Target, an HNH endonuclease signature motif containing protein from Nocardioides: MGRVGTTHTPVTADTIRTWCGTADHLVIKPVIDLHDHIHVDAYEVPDRIKEHLTLRDHTCVFPWCTRPAQSCDTDHVHPFESGGETSTDNTAPLCRRHHRAKAHGRWKLTALSPGSYLWRTPHGLHLRRDHTGTTLLPTSGHT

Starting binder, a 113-residue nanobody: EVQLVESGGGVVQPGGSLRLSCVASRITSDEDVIAWYRQTPGNQRDWLATIINPSQINYADSVKGRFTVSRDNAKNTVYLQMNSLRPEDTALYYCRDKEYYYWGQGTLVTVSS

Here is the predicted structure of the unmutated complex.
């Protein structure tokens, strides 16, 4: 019995295609391309988007936060009530504390690209959060 | 409401170049976050590139080295320079304001012999 076990390393579509062509008996789990845009026409965030965010972001995306994504709220970066879509492009994991910090309006979050985020602090600093961590960015001189 | 207008699409041979423009009626600052996407029939939109300010531009791996984003704030315009075009780049191209959730109308790029 051929089996792709549970691993922490993503398996690409090309790899799965090769395995399918050479194996007698194979158990395959779908590979999720973390740059894929998944969208639904509803407020409720489906499990497939939540699972995607867990794999893409791993943790709360607030600067320096390490809370596991599985323990986070799923935040609509641009609010749904203001026209924000329910999609992998417009959602990110935020732990309860940092979700509240964003909701109070003093911290501004913008999704730059899959897995990359811009935070604007209450004091005018710009911080980029991605898989390499948190980086202070130069500002344009506005606060 | 802010409107986004894409232009510059057309038909080009493989290996050719095109420059797309994204003009917004109300963008005027380095603080606006503009992203380019593309979409083929029956598929969802793919992210291509994002520009925050002159020092922060990010690209998808599929276009890095071939596509370049730039911004001219005096003209409220963001450009997508597409070089070394391939048939796989045939798509409807969109720009989007990431902070105010606006989509443009799209401009069609066709790469064919």
């Amino acid at each position: 019995m051929g089996r792709v076990g549970t691993t922490h390393t993503p398996v690409t579509a090309d790899t799965i295609r090769t395995w399918c062509g050479t194996a007698d008996h194979l158990v395959i789990k779908p590979v999720i391309d973390l740059h894929d845009h998944i969208h639904v026409d509803a407020y409720e965030v489906p499990d497939r988007i939540k699972e995607h965010l867990t794999l893409r972001d791993h943790t709360c995306v607030f600067p320096w936060c390490t809370r596991p994504a599985q323990s986070c709220d799923t935040d609509h970066v641009h609010p749904f009530e203001s026209g924000g879509e329910t999609s992998t492009d417009n959602t990110a994991p935020l732990c309860r504390r940092h979700h509240r910090a964003k909701a109070h309006g003093r911290w501004k979050l913008t999704a730059l690209s899959p897995g990359s985020y811009l935070w604007r602090t209450p004091h005018g600093l710009h911080l980029r959060r991605d898989h390499t961590g948190t980086t202070l960015l130069p500002t344009s001189g506005h606060t | 409401e802010v409107q986004l207008v894409e232009s510059g699409g057309g038909v080009v041979q493989p290996g050719g170049s095109l420059r797309l423009s994204c003009v917004a009626s109300r963008i005027t600052s380095d603080e606006d976050v503009i992203a380019w996407y593309r979409q083929t029939p029956g598929n969802q939109r793919d992210w291509l590139a994002t520009i925050i300010n002159p020092s922060q531009i990010n690209y998808a791996d599929s276009v890095k080295g071939r596509f370049t984003v730039s911004r001219d704030n005096a003209k409220n315009t963001v450009y997508l320079q597409m070089n070394s075009l391939r048939p796989e780049d045939t798509a409807l191209y969109y720009c989007r304001d990431k902070e105010y959730y606006y989509w443009g109308q799209g401009t069609l790029v066709t790469v064919s012999s």

The site centered on target strands carrying K108, T110, L112, R120, H126 and R128, bordered by loops bearing H37, H78, D89 and L137 through S140. Nanobody numbering is sequential, not by an antibody scheme. Every structure and binding effect here was computed, and none was measured.

The first candidate combined I52->V in CDR2 with K98->R in CDR3. I52 had packed against target L112, while K98 only grazed target T110, A111 and L112. Placed in the starting design, the pair shifted predicted binding very unfavorably. No reliable pose emerged, and neither mutation could be singled out.

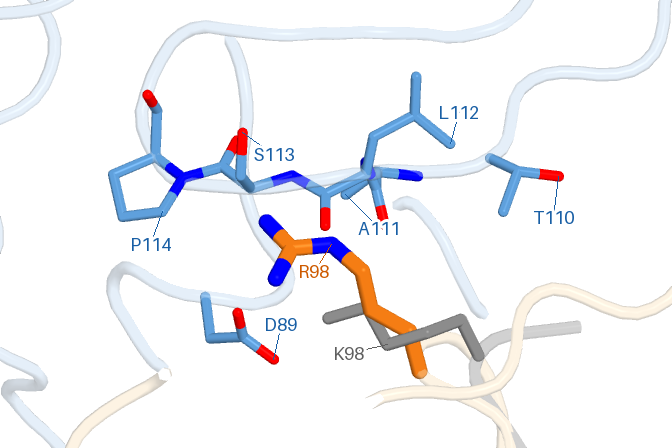
K98->R overlaid on the earlier pose near target D89 and T110 through P114, with the old side chain gray, the new one orange and target residues blue. These views use one predicted model apiece and draw its polar contacts as dashes; the text follows the consensus of the predictions, so the two can differ.

V33->L in CDR1 came with S55->L in CDR2. V33 had rested on target T110, and S55 had no lasting contact. Swapping in both left a much weaker predicted binder, with no settled pose. Leucine may have crowded the strand at 33, though S55->L could also have been responsible.

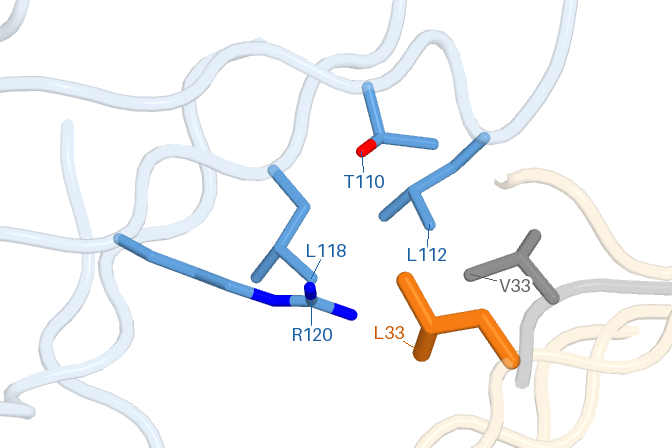
V33->L beside target T110, L112, L118 and R120.

Y101->G removed a CDR3 ring that lay against target H78, G83, G84 and E85 and hydrogen-bonded to E85. The model expected binding to fall. The complex became uncertain, suggesting that the starting design relied on this loop contact.

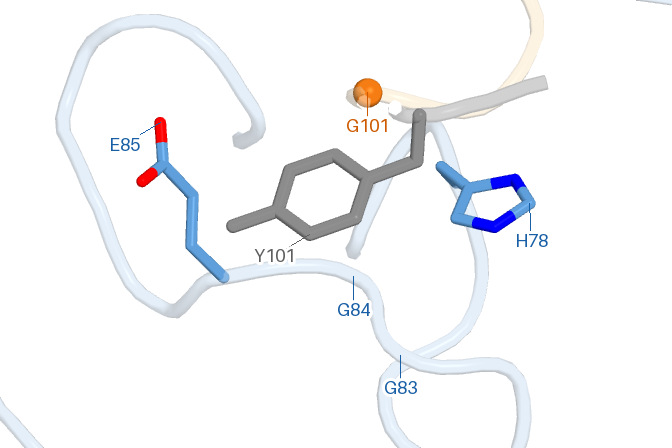
Y101->G beside target H78, G83, G84 and E85.

Y101->G was then paired with E31->L in CDR1. E31 had formed a salt bridge and backbone hydrogen bond with target R120, and had packed and hydrogen-bonded with target H126. Relative to the running best, this made a poorer predicted binder. The pose shifted and neither new residue held a contact, consistent with losing polar anchors on both loops.

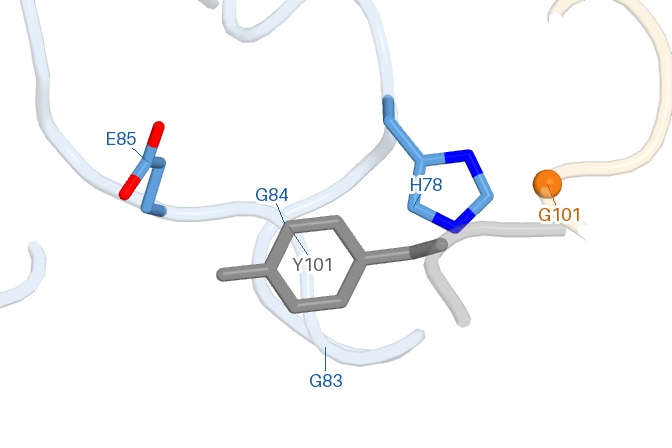
Y101->G, from the pairing with E31->L, near target H78 and G83 through E85.

V33->Q and Y101->D replaced the residues that touched target T110 and the target's H78 and E85 region, respectively. Together they likely made a far looser binder. No dependable pose was found, but aspartate near the acidic target E85 and a polar group in valine's packing spot were both plausible liabilities.

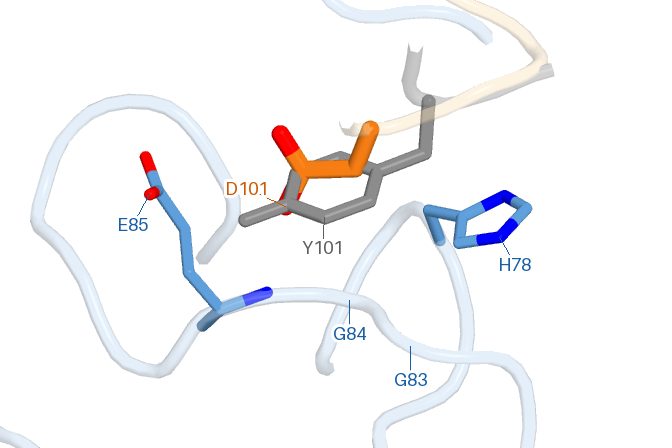
Y101->D overlaid on the earlier pose near target H78 and G83 through E85.

Q56->L changed a CDR2 residue that hydrogen-bonded to target R128 and packed on target L137. Predicted binding strength shrank. Leucine kept the packing but could not accept a hydrogen bond from arginine, which probably explained the loss.

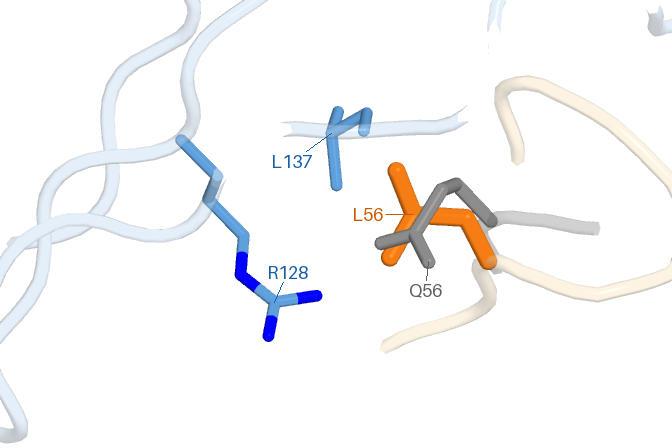
Q56->L beside target R128 and L137.

N53->Y in CDR2 came with Y100->N in CDR3. N53 had only brushed target P138, and Y100 target H78. The pair shifted predicted binding favorably and became the running best. Y53 packed on target T139 and S140, while N100 stayed marginal. The ring's longer reach was the likelier cause, though it was not tested alone.

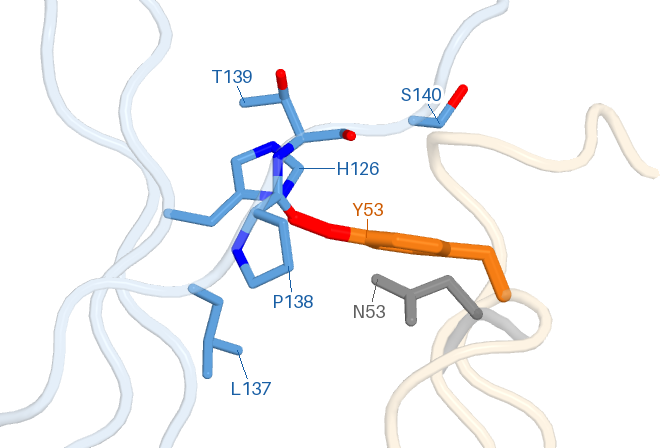
N53->Y beside target H126 and L137 through S140.

The next candidate carried I34->M in CDR1, N58->Y in CDR2, and Y101->G. I34 and N58 had no stable target contacts, while Y101 now reached target N90 as well as its earlier partners. Swapping in all three gave a stronger predicted binder, which was carried forward. Y58 packed on target L112 and S113, M34 stayed clear, and G101 only skimmed target H78. Binder Q44 gained target H39 and binder K98 bonded to target A111's backbone, while binder V33 and E99 each lost a strand contact. New packing at 53 and 58 may have made Y101 dispensable.

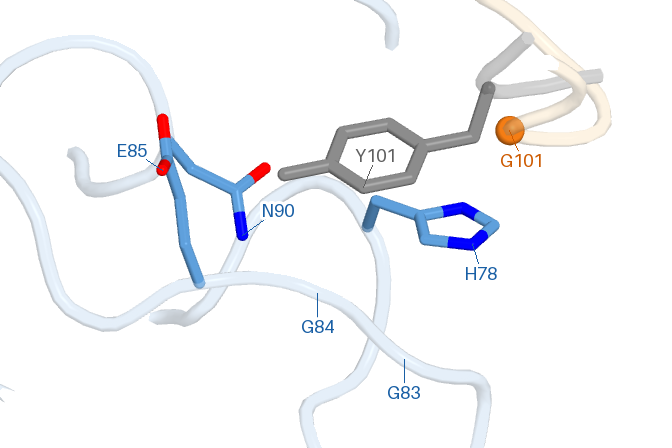
Y101->G beside target H78, G83 through E85, and N90.

Y53->I was combined with Y58->F. Y53 now hydrogen-bonded to target H126 and the P138 backbone and packed on target L137 and T139; Y58 lay on target L112 and S113. The model expected binding to fall sharply. In a shifted pose, I53 lost hold of the target, F58 packed on target L112 and R128, and binder Q56 lost its bond to R128. Both mutations removed a hydroxyl, but position 53 visibly gave up more.

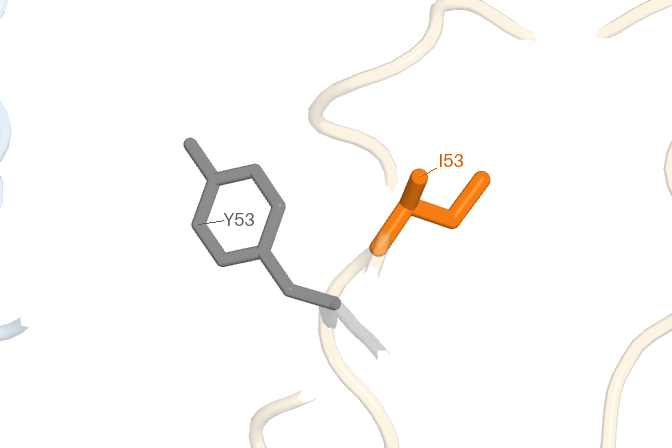
Y53->I with the old binder overlaid on the new pose and no target residue near enough to draw.

Q56->I replaced the amide that hydrogen-bonded to target R128. Relative to the running best, it made a poorer predicted binder. The nanobody adopted a different pose, with I56 on target H126 and T139. As with leucine, hydrophobic packing apparently could not replace the polar bond.

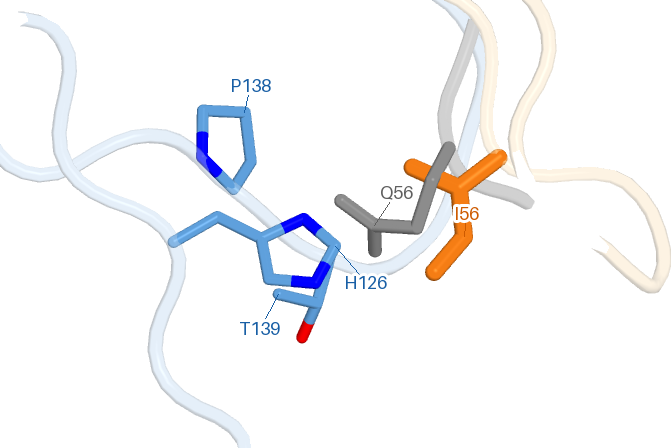
Q56->I near target H126, P138 and T139, with the old binder overlaid on the new pose.

E31->L returned alone. E31 now packed on target H126, hydrogen-bonded to target S140 and made a backbone bond to target R120. The mutation likely made a much looser binder, with no trustworthy pose. The carboxylate seemed necessary in this polar patch.

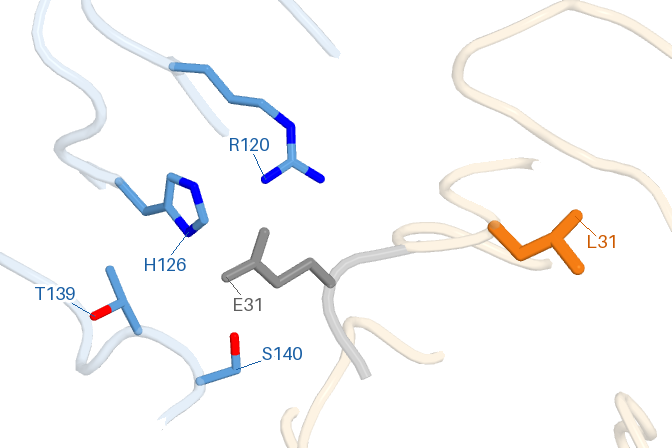
E31->L overlaid on the earlier pose near target R120, H126, T139 and S140.

Y58->P and G101->Q replaced a ring packed on target L112 and S113 and a glycine at the edge of target H78. Predicted binding strength shrank greatly. The pose moved, putting P58 on target L137 and Q101 on H78. Binder P54 and S55 found new partners, but binder E31, Q44 and W47 lost packing. Proline probably removed support on the strand and may have distorted the binder's backbone, though its effect was not isolated.

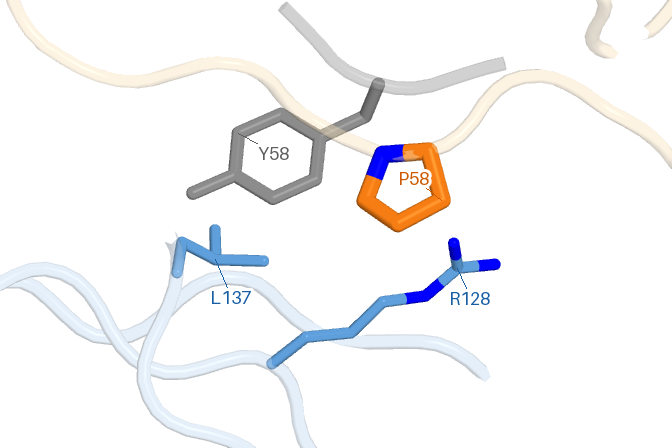
Y58->P near target R128 and L137, with the old binder overlaid on the new pose.

T28->D in CDR1 came with I52->L. T28 had no steady partner, and I52 now packed on target L118. The pair shifted predicted binding favorably and became the running best. D28 stayed off the target and L52 kept L118, while binder V33 regained target L112 and binder E99 its bond to target T110. Leucine's branching, farther from the backbone, may have seated the binder better, but D28 could have contributed.

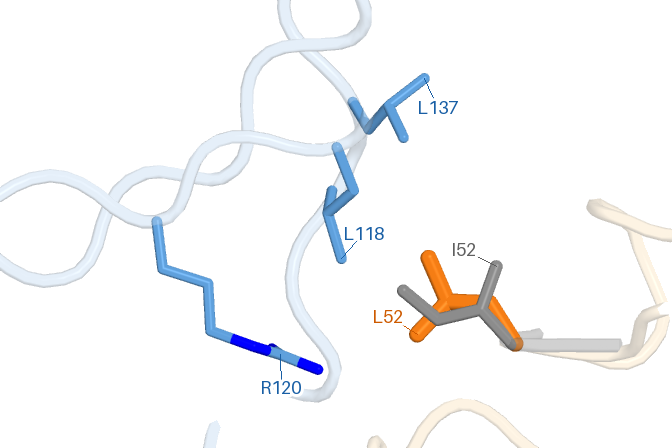
I52->L beside target L118, R120 and L137.

D30->I changed a CDR1 residue that only grazed target S140 and H142. Swapping it in left a weaker predicted binder. I30 made no lasting contact. Binder K98 gained packing on target A111, but binder E31 lost contacts with target R120 and S140, and binder Y53 its bond to target H126. D30 may therefore have helped position its neighbors.

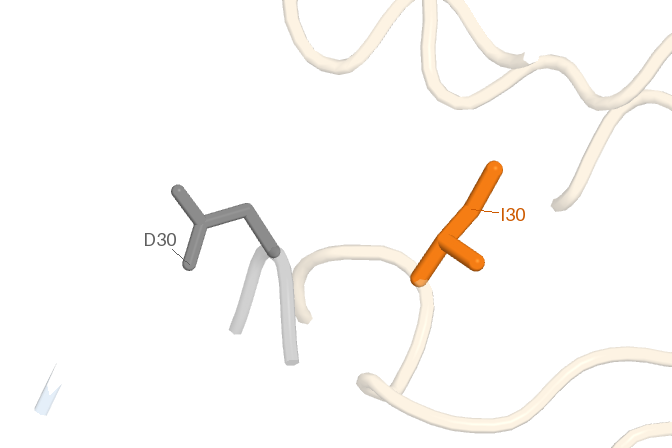
D30->I with the old binder overlaid on the new pose and no target residue within drawing range.

K98->R was tried alone, replacing a lysine that hydrogen-bonded to target A111's backbone. The model expected binding to rise, and the mutation was kept. R98 packed on A111 and engaged target D89 through a salt bridge and a hydrogen bond to its backbone. Binder Y37 and R96 also engaged D89, so arginine's broad charged group probably helped organize a cluster around that acid. The earlier loss with K98->R may thus have reflected I52->V or the different background.

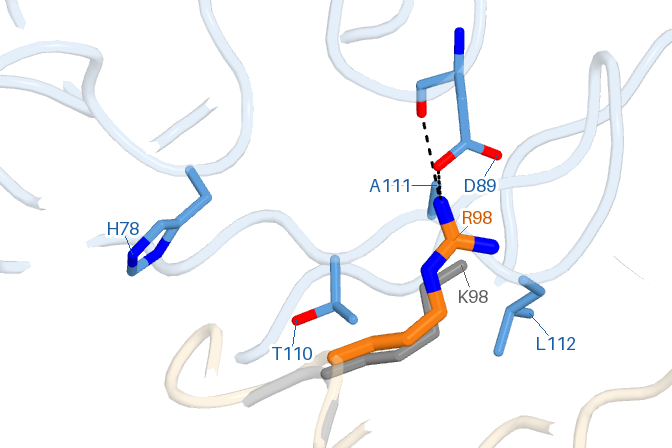
K98->R beside target H78, D89, T110, A111 and L112.

L52->T, R98->H and E99->D came together. L52 had packed on target L118, R98 had held target D89 and A111, and CDR3's E99 had salt-bridged target K108 and R120 and hydrogen-bonded to target T110. Relative to the running best, they made a far poorer predicted binder. No credible pose remained. Threonine offered less hydrophobic surface, histidine less charge and aspartate less reach, and any could have mattered.

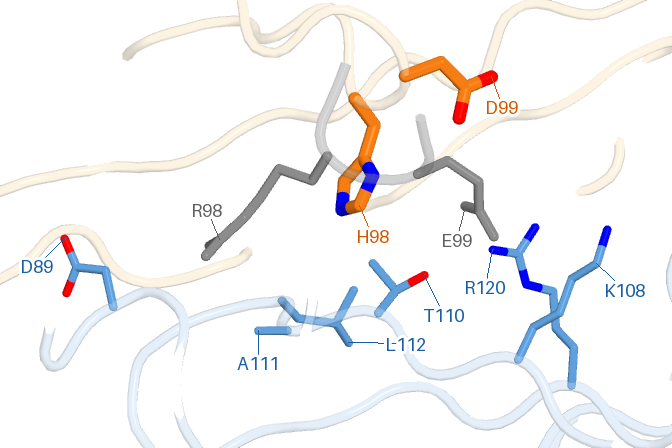
R98->H and E99->D beside target D89, K108, T110 through L112, and R120.

Another candidate joined D32->W and V33->Y in CDR1 with R96->E in CDR3. D32 had skimmed target R120, V33 had packed on target T110 and L112, and R96 had salt-bridged target D89. The set likely made a much looser binder, and its placement was unresolved. Charge repulsion from D89 and crowding by the rings were both possible causes.

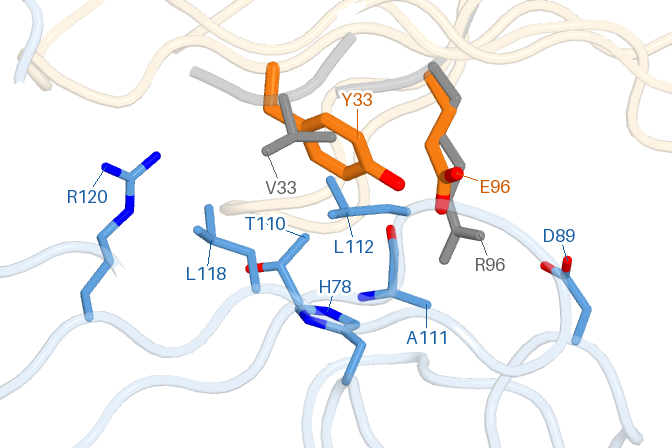
V33->Y and R96->E overlaid on the earlier pose near target D89, T110, L112 and R120.

D32->R and E99->D changed the residue at the fringe of target R120 and the glutamate bridging target K108 and R120. Predicted binding strength persisted at about the same level, and the running best stood. R32 stayed marginal. D99 kept most contacts but lost the K108 salt bridge, and binder E31 lost its bridge to R120. The contacts did not explain why this cost so little, but the result pointed toward positions 52 and 98 in the earlier triple.

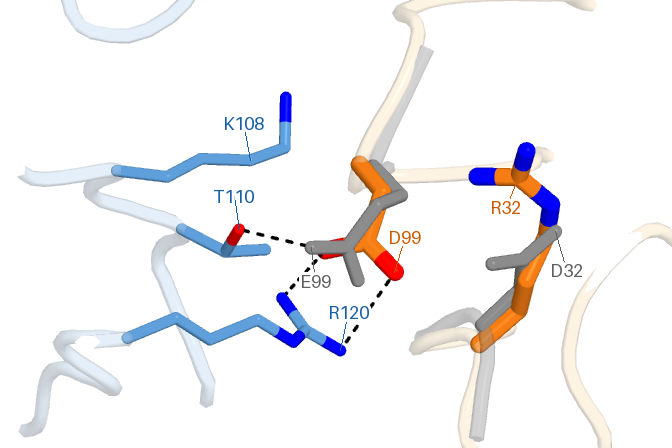
E99->D and D32->R beside target K108, T110 and R120.

The overall best carried T28->D, I34->M, I52->L, N53->Y, N58->Y, K98->R, Y100->N and Y101->G. It was predicted to bind far better than the start, with a confidently modelled interface.

Final sequence: EVQLVESGGGVVQPGGSLRLSCVASRIDSDEDVMAWYRQTPGNQRDWLATILYPSQIYYADSVKGRFTVSRDNAKNTVYLQMNSLRPEDTALYYCRDRENGYWGQGTLVTVSS

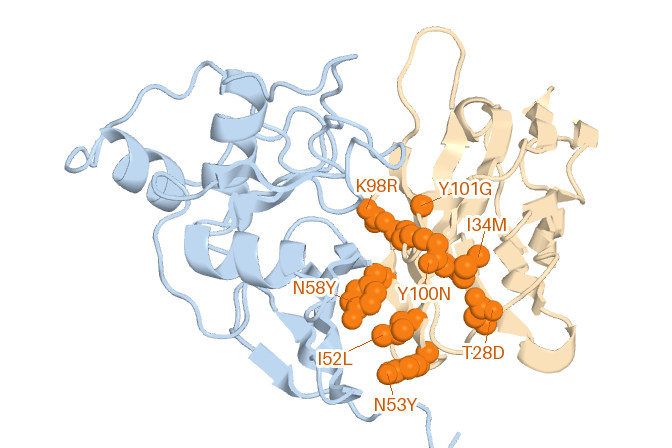
The final complex, with the target pale blue, the binder pale orange and side chains differing from the start as orange spheres.

The predictions favored hydrophobic packing on the target's strands, bordered by matched charges. Binder V33, T50, L52 and Y58 covered target T110, L112 and L118, while framework W47 lay on target S113 and P114 and framework Q44 on target H37 and H39. Target D89 favored arginines at binder 96 and 98, supported by binder Y37. Target K108 and R120 favored acids, with glutamate at binder 31 and either glutamate or, alongside R32, aspartate at 99. Target R128 favored the hydrogen bond from binder Q56, and target H126 and P138 through S140 suited a tyrosine at binder 53.

The predictions argued against hydrophobic replacements at binder 30, 31 and 56, and against removing Y101 before other contacts were in place. Larger residues at 33, smaller ones at 52, an acid at 96 and loss of the tyrosines at 53 or 58 also accompanied large predicted losses, though only in combination with other mutations.